# Designing a minibinder against a HypC/HybG/HupF family chaperone

The target is a bacterial hydrogenase formation chaperone of the HypC/HybG/HupF family.

Target sequence: MCLSIPSKITKIDEKNNIATVDTMGVERQASLDLIDQEVNVGDYVLIHIGFAMNKIDEKDALSSLEVYKEIIEKMEEEDRRQAILEDDACPNRG

Starting binder: GRIERFQRRLRRARRRLRRLSGIDRIKRVLLFMLIDWLERTLRDVVEVRRHGPSSADGMFIAENEPKVLQMVELHVESAERQIAELEEKLRALQ

Computed backbone of the complex, before any changes:
Amino acid sequence: MCLSIPSKITKIDEKNNIATVDTMGVERQASLDLIDQEVNVGDYVLIHIGFAMNKIDEKDALSSLEVYKEIIEKMEEEDRRQAILEDDACPNRG
Amino acid sequence: GRIERFQRRLRRARRRLRRLSGIDRIKRVLLFMLIDWLERTLRDVVEVRRHGPSSADGMFIAENEPKVLQMVELHVESAERQIAELEEKLRALQ
């Protein structure tokens, strides 16, 4: 299970090799230990199990985020409750 | 142990977040998804410990468990902090 929503790097802790990212207004952390691309503040990354796995192009990230925003905005409190019970947090689920 | 303590913190965080309906709806949805992801990751760690890896996610966890748990801890702390911020925002409105 993963949260595949693109996340924008807002801060990098070089000492600990950890990025702080923003995912549609929610702050998260991602280890940079496994990504072999150079990253900077402002870059978009995909995160799996707490690790940044790869950068994605800003245009692709923004397009994807627009889709996720629409999906989330359609969720009512009751619909969100049902989605939580079904344990479906990954966008690639069919 | 450590995993059980994370699981208890996440259950408490979920209860706190449920009481915050009607404020920052998108942020609340994303925080629920983060909690769901963390609970799933912890279940996957337990499964890998008991039965060994049986999937790509399981193999990743088996190879990186200490860092995975470190990232879980950082995310639990982040979720708790952001819920506290929402609780403070709600108190300021009352």
């Amino acid at each position: 299970m993963c949260l595949s929503i693109p996340s924008k790097i807002t801060k990098i802790d070089e000492k600990n090799n950890i990025a702080t990212v923003d995912t549609m207004g929610v702050e998260r952390q991602a280890s940079l230990d496994l990504i072999d691309q150079e990253v900077n503040v402002g870059d978009y990354v995909l995160i799996h199990i707490g690790f940044a796995m790869n950068k994605i192009d800003e245009k692709d990230a923004l397009s994807s985020l627009e889709v996720y925003k629409e999906i989330i905005e359609k969720m009512e409190e009751e619909d969100r409750r049902q989605a939580i019970l079904e344990d479906d947090a990954c966008p690639n689920r069919g | 142990g450590r995993i059980e303590r994370f699981q208890r913190r996440l259950r408490r965080a979920r209860r706190r977040l449920r009481r915050l309906s009607g404020i920052d709806r998108i942020k609340r949805v994303l925080l629920f998804m983060l909690i769901d992801w963390l609970e799933r990751t912890l279940r996957d760690v337990v499964e890998v410990r008991r039965h060994g890896p049986s999937s790509a996610d399981g193999m990743f966890i088996a190879e990186n468990e200490p860092k995975v748990l470190q990232m879980v801890e950082l995310h639990v702390e982040s979720a708790e902090r952001q819920i506290a911020e929402l609780e403070e925002k709600l108190r300021a409105l009352q």

Every structure and outcome here is a computed prediction, and none has been tested in the laboratory.

## Helices 2 and 3 beside the target's charged residues

The starting binder is the first template, meaning the best design so far, on which swaps are made and against which they are judged. Its K67, on helix 3, forms a salt bridge with target D33 and rests against target F51. What does K67I do?

The design ranks worse and is set aside. It has no reliably predicted position on the target, so the contacts of I67 are unknown. Isoleucine cannot pair with an aspartate, which makes the loss of that salt bridge a plausible cause.

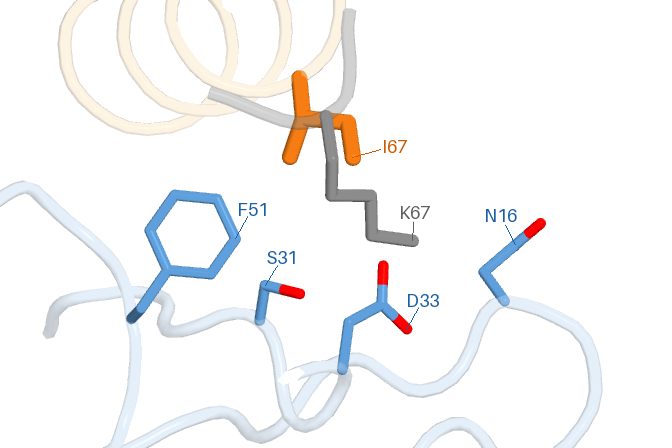
K67I near target S31, D33 and F51, with the old side chain in gray, the new one in orange and target residues in blue. The close-ups each come from a single predicted structure, whose polar contacts are dashed; a bond that most other predictions lack is treated as absent in the text.

On binder helix 2, W37 only grazes target L3 and I49, and R50 makes no lasting contact with the target. How does W37E+R50E fare?

It ranks far higher and becomes the template. E37 forms a salt bridge with R28 on a target strand, while E50 still has no steady partner. Trading a bulky, little-used ring for a complementary charge is the likeliest explanation, although the effects of the two swaps cannot be separated.

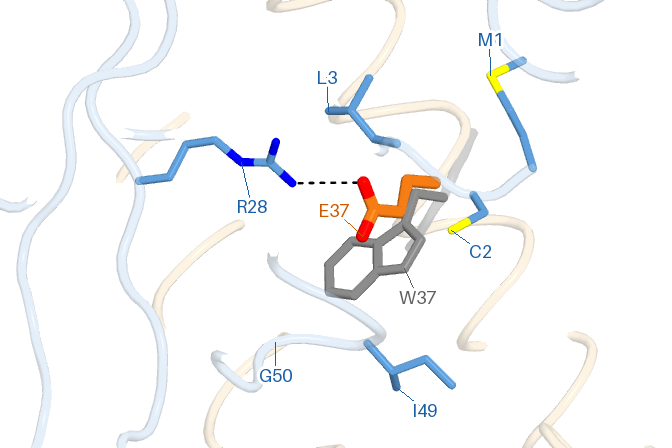
W37E with target L3, R28 and I49 among its neighbours.

In this template, F32 on helix 2 has no consistent contact with the target. Does F32R change the ranking?

Hardly, and the template keeps F32. R32 reaches target D79 to form a salt bridge, and binder V29 gains contact with target E76. An exposed ion pair may repay little more than the cost of displacing water and ordering a long side chain.

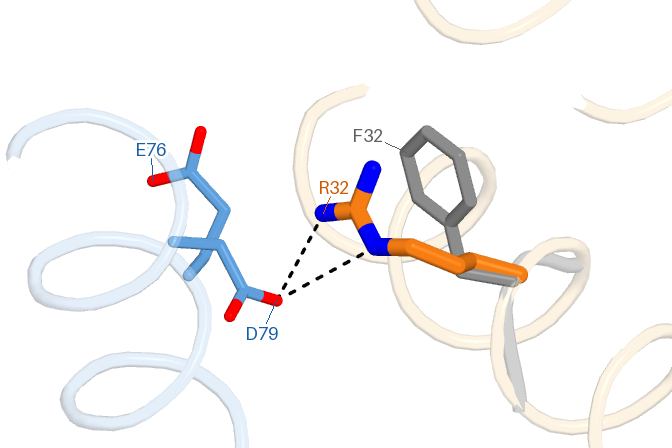
F32R near target E76 and D79, with the old binder overlaid on the new pose.

Binder S78, on helix 3, makes a hydrogen bond to the backbone of target E27. What follows from S78Q?

This design scores below the template and is dropped. Q78 lies against target E27, but the hydrogen bond is gone. Serine seems to hold its hydroxyl at a suitable distance from the strand, whereas the longer glutamine probably carries its polar group too far.

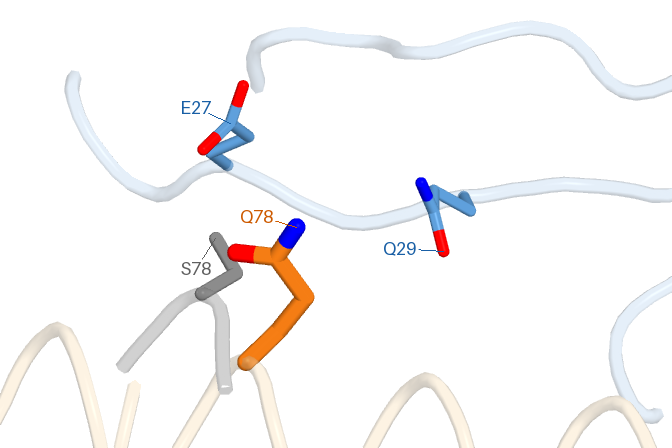
S78Q beside target E27 and Q29.

## Helix 3 along the target's strands and loops

Binder D57 hydrogen-bonds to target H48 and touches target I49, while binder F60 covers target L34, I49 and F51. Where does D57Y+F60D rank?

Far lower, so neither swap is kept. Y57 leans on target H48 and I49 without the hydrogen bond, and D60 scarcely reaches I49. Binder I61 and V68 also lose contact with target I49, although binder N64 and V68 now meet target F51. Placing a carboxylate against a hydrophobic patch is probably costly, but the lost hydrogen bond may share the blame.

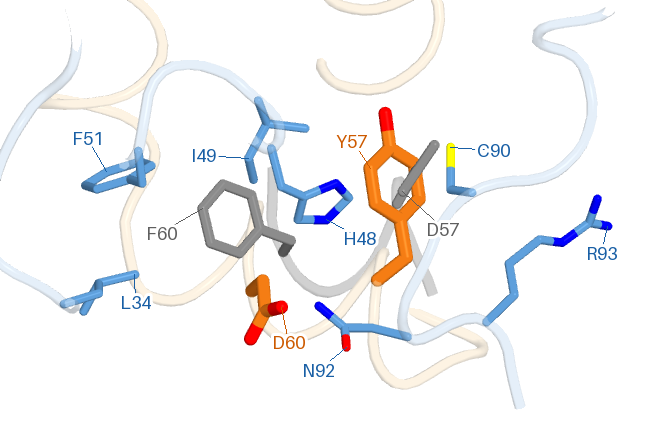
D57Y+F60D with target L34, H48, I49 and F51.

Binder F60 therefore still sits on target L34, I49 and F51. What about F60M alone?

The design is predicted to bind better and takes over as the template. M60 contacts target L34, F51 and M53, and binder N64 and V68 settle against target F51. Methionine keeps the position hydrophobic, and its flexibility may let this stretch of helix fit the patch more closely than a rigid ring allows.

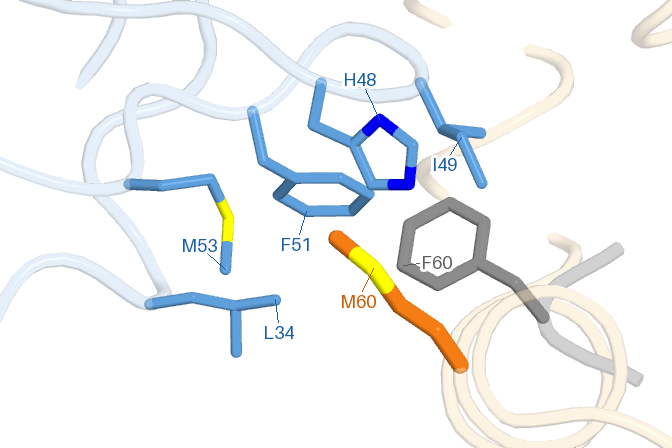
F60M among target L34, I49, F51 and M53.

Further along helix 3, binder H75 lies against target R28 and Q29 and hydrogen-bonds to the backbone of Q29. How does H75N compare?

It scores above the template and is carried forward. N75 keeps the same partners and the backbone hydrogen bond, so the contacts do not explain the gain. A smaller, neutral amide might simply sit more comfortably beside the target's arginine. Elsewhere, binder R25 now lies near the like-charged target R80.

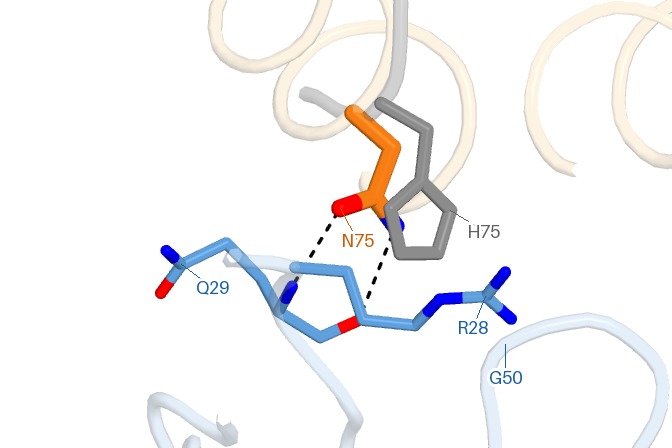
H75N next to target R28, Q29 and G50.

## Around the target's helix and its I49 loop

Binder V29, on helix 2, touches I72 and E76 in a target helix. Binder Q82, on helix 3, touches target V26 and E27 and hydrogen-bonds to the E27 backbone. What is the effect of V29F+Q82M?

The ranking is about the same, and the template stays. F29 adds contact with target M75, while M82 retains its neighbours but gives up the hydrogen bond. Binder I26 and K27 also pick up contacts. The extra packing could be offsetting the lost bond, or both changes could be minor.

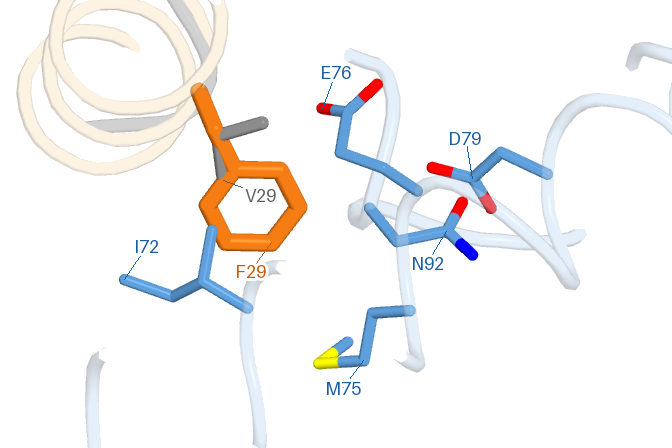
V29F beside target I72, M75 and E76.

With binder V29 still on target I72 and E76, how does V29Y do on its own?

It comes out roughly level with the template and is not adopted. Y29 extends to target M75 and D79 and hydrogen-bonds to the latter, but binder R28 loses its salt bridge with target E76. The position evidently has room for an aromatic ring, with no net reward for supplying one.

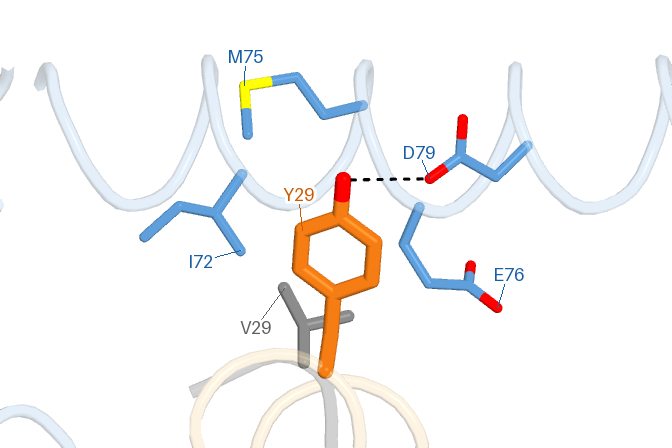
V29Y with target I72, M75, E76 and D79.

Binder T41, on helix 2, just brushes target I49, and binder N64, on helix 3, rests on target F51. What comes of T41D+N64L?

The pair is predicted to be harmless but no help, leaving the template as it is. D41 meets target I49 more fully and L64 spans target L34 and F51, while binder M60 loses target M53. Packing on this patch may have been merely redistributed.

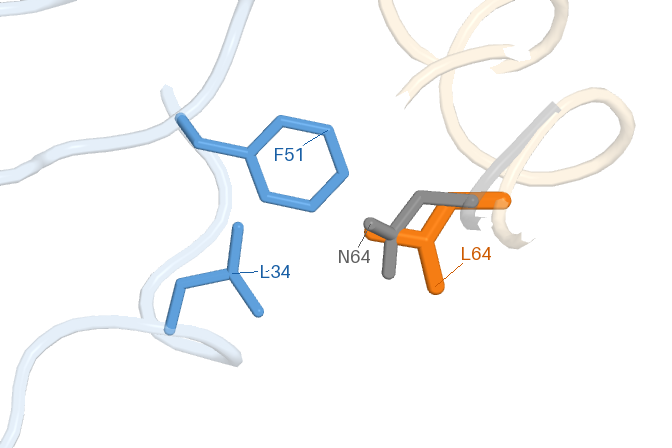
N64L beside target L34 and F51.

Starting from the same faint contact between binder T41 and target I49, where does T41I land?

It ranks alongside the template, which retains T41. I41 sits against target I49, and binder R28 loses its bridge to target E76. Since both an aspartate and an isoleucine make this contact in designs of unchanged rank, position 41 appears to have little influence.

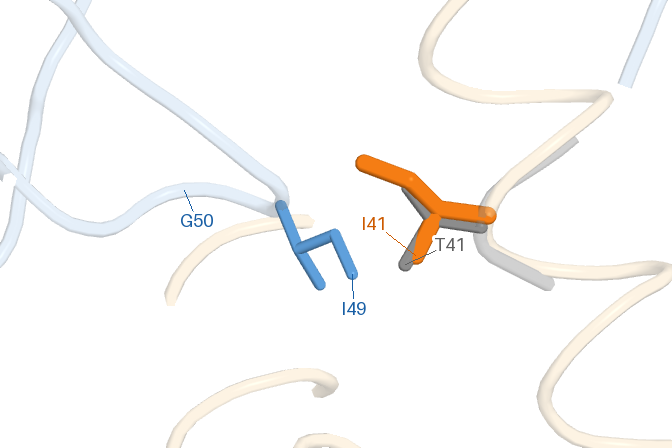
T41I near target I49 and G50.

Binder I61, on helix 3, also lies against target I49. What happens with I61H?

The design is predicted to bind far worse and is discarded. H61 finds no stable contact, and the binder shifts on the target. Binder D57 slips off target I49 and binder N64 off target F51, although binder M59 reaches target M53. The nonpolar isoleucine probably helps seat helix 3 on this loop in a way that a flat, polar imidazole cannot.

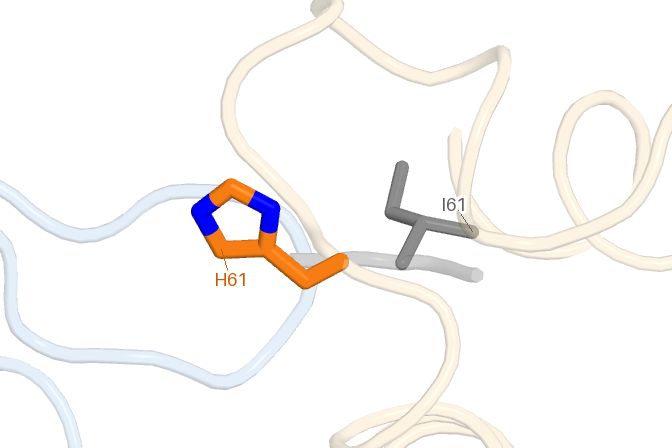
I61H, with the old binder overlaid on the new pose and no target residue near enough to draw.

## Helix 2 between target V26 and the target's helix

Binder I26 touches K69 and E73 in the target's helix. What does shortening it with I26V do?

The rank hardly moves, and I26 is retained. The new valine contacts target M24 instead, and binder K27 gains target G25, while binder R28 and V29 let go of target E76. This end of helix 2 seems able to exchange one set of contacts for another at little cost.

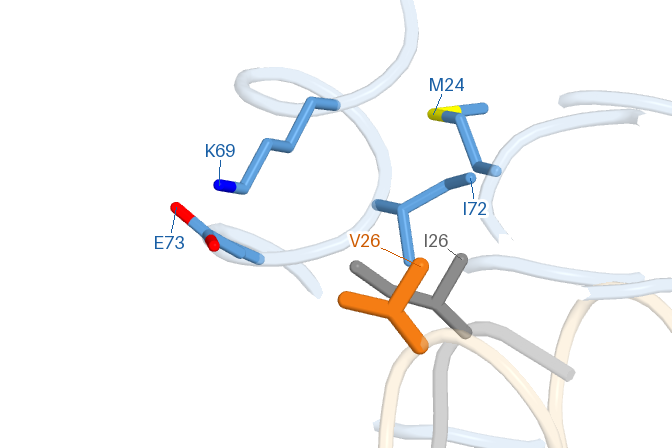
I26V with target M24, K69, I72 and E73.

Binder R25 rests on target E76, close to the positive charge of target R80. How does the charge reversal R25D fare?

It scores about even with the template and is not taken up. D25 is only just in contact with target E76, which binder R28 and V29 no longer engage, and binder I26 gains target I72. Any relief from repulsion may be cancelled by bringing an acid up to a glutamate-rich helix.

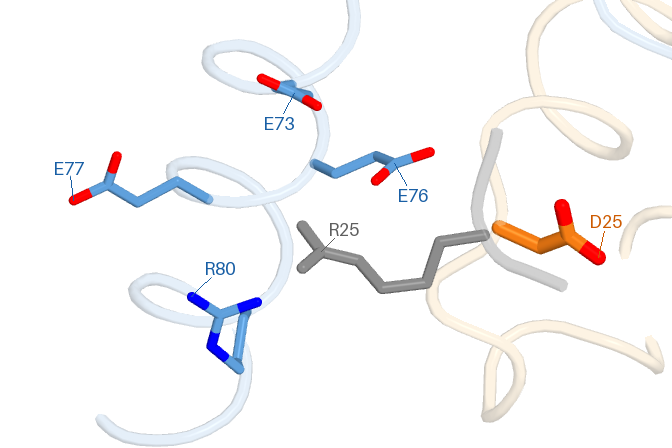
R25D near target E73, E76, E77 and R80.

Binder L30 nestles against target M24, V26 and I72, and binder L34 against target R28. What is the result of L30S+L34F?

There is no clear change, so both leucines stay. S30 loses target I72 but keeps M24 and V26, and it hydrogen-bonds to the backbone of target T23. F34 covers target V26 as well as R28. The new bond and the larger ring may make up for the smaller side chain at position 30, though neither swap is tested alone.

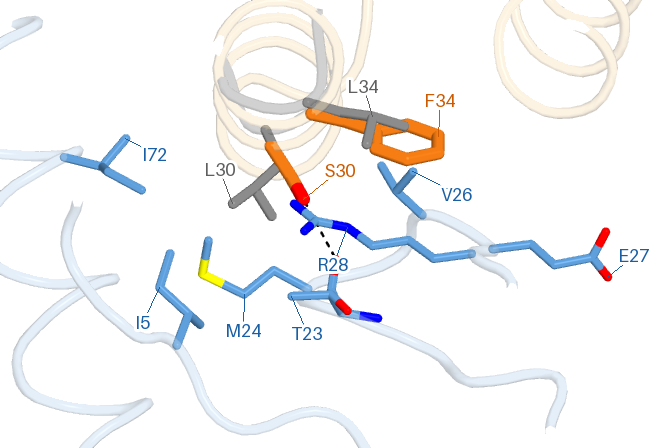
L30S+L34F among target T23, M24, V26, R28 and I72.

Binder V29 contacts target I72 and E76, and binder N64 contacts target F51. What if two earlier swaps are combined as V29Y+N64L?

Together they rank much like the template, which is kept. Y29 adds target M75 and L64 adds target L34, but binder I26, R28 and M60 lose their respective contacts with target K69, E76 and M53. As in the earlier designs with these swaps, gains in one place appear to be balanced by losses nearby.

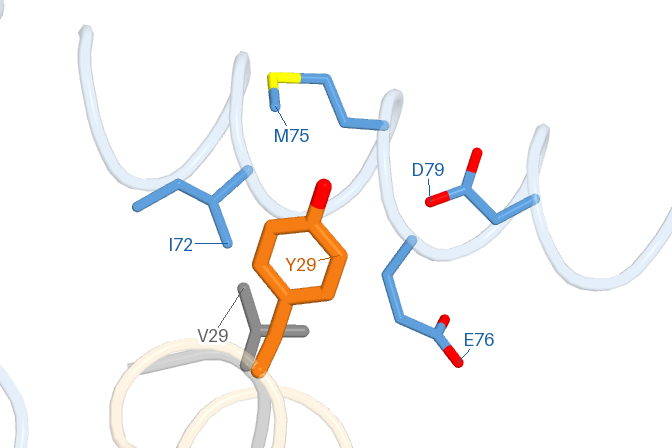
V29Y in the combined design, near target I72, M75, E76 and D79.

Binder L31 lies against target V26. How does L31F compare?

The swap is predicted to be neutral and is left out. F31 touches the same valine, nearby helix 2 contacts rearrange, and binder S78 loses its hydrogen bond to the target E27 backbone. The ring finds no new partner, which may be why it adds nothing. Losing that bond is tolerated here, so the penalty for S78Q may also reflect glutamine's bulk.

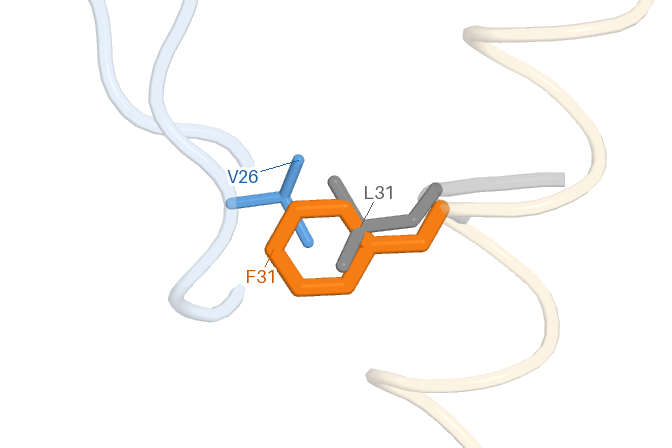
L31F beside target V26.

Binder R28 forms a salt bridge with target E76. What does R28Y do?

The design ranks neither clearly higher nor lower, and the template stands. Y28 only skims target I84, and binder V29 loses contact with target E76. The salt bridge disappears in several designs without a drop in rank, so it probably contributes little.

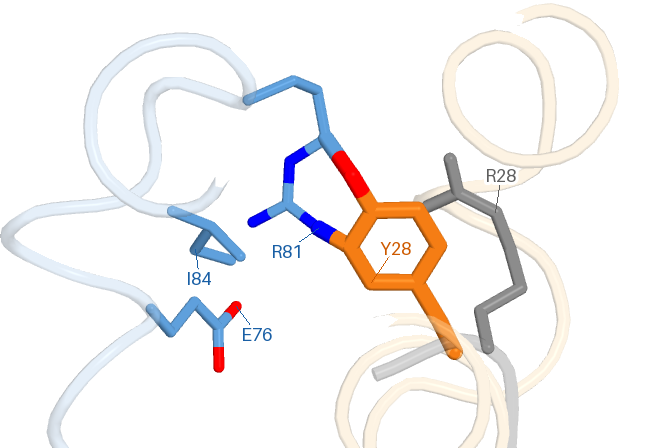
R28Y near target E76, R81 and I84.

## The whole interface

The best design overall carries W37E+R50E+F60M+H75N. It ranks far better than the starting binder, and its interface is predicted with confidence.

Final binder: GRIERFQRRLRRARRRLRRLSGIDRIKRVLLFMLIDELERTLRDVVEVREHGPSSADGMMIAENEPKVLQMVELNVESAERQIAELEEKLRALQ

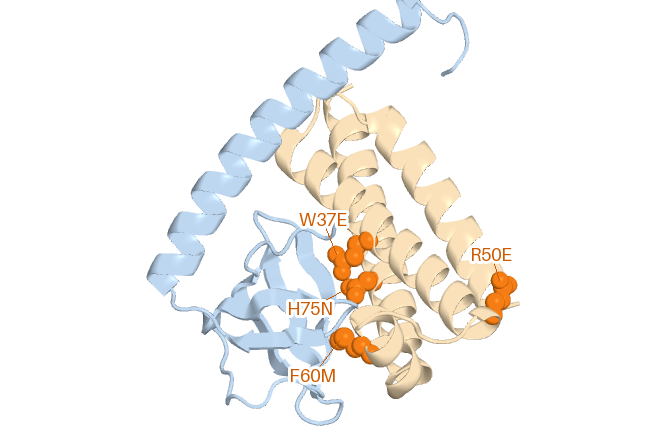
The final complex, with the target in pale blue, the binder in pale orange and side chains that differ from the start as orange spheres.

The predictions favor a binder whose helix 3 covers the hydrophobic patch formed by target L34, I49, F51 and M53. At binder position 60, flexible methionine is preferred to phenylalanine, and at 61, isoleucine is strongly preferred to histidine. Binder V68 and M71 extend this nonpolar face, though neither is varied.

Around that patch, the predictions favor polar side chains of matching charge and reach. Binder K67 pairs with target D33, and binder E37, introduced together with E50, pairs with target R28. Binder D57 hydrogen-bonds to target H48. Along the target's E27 to Q29 strand, the compact binder residues N75 and S78 reach the backbone and rank above the larger alternatives tried.

The swaps to avoid are those predicted to be harmful: K67I, S78Q and especially I61H and D57Y+F60D, both of which put a polar group where a hydrophobic one meets the patch. Binder positions 25 to 34 are more forgiving, but the rings, hydrogen bonds and charge changes tried there bring no predicted gain in binding.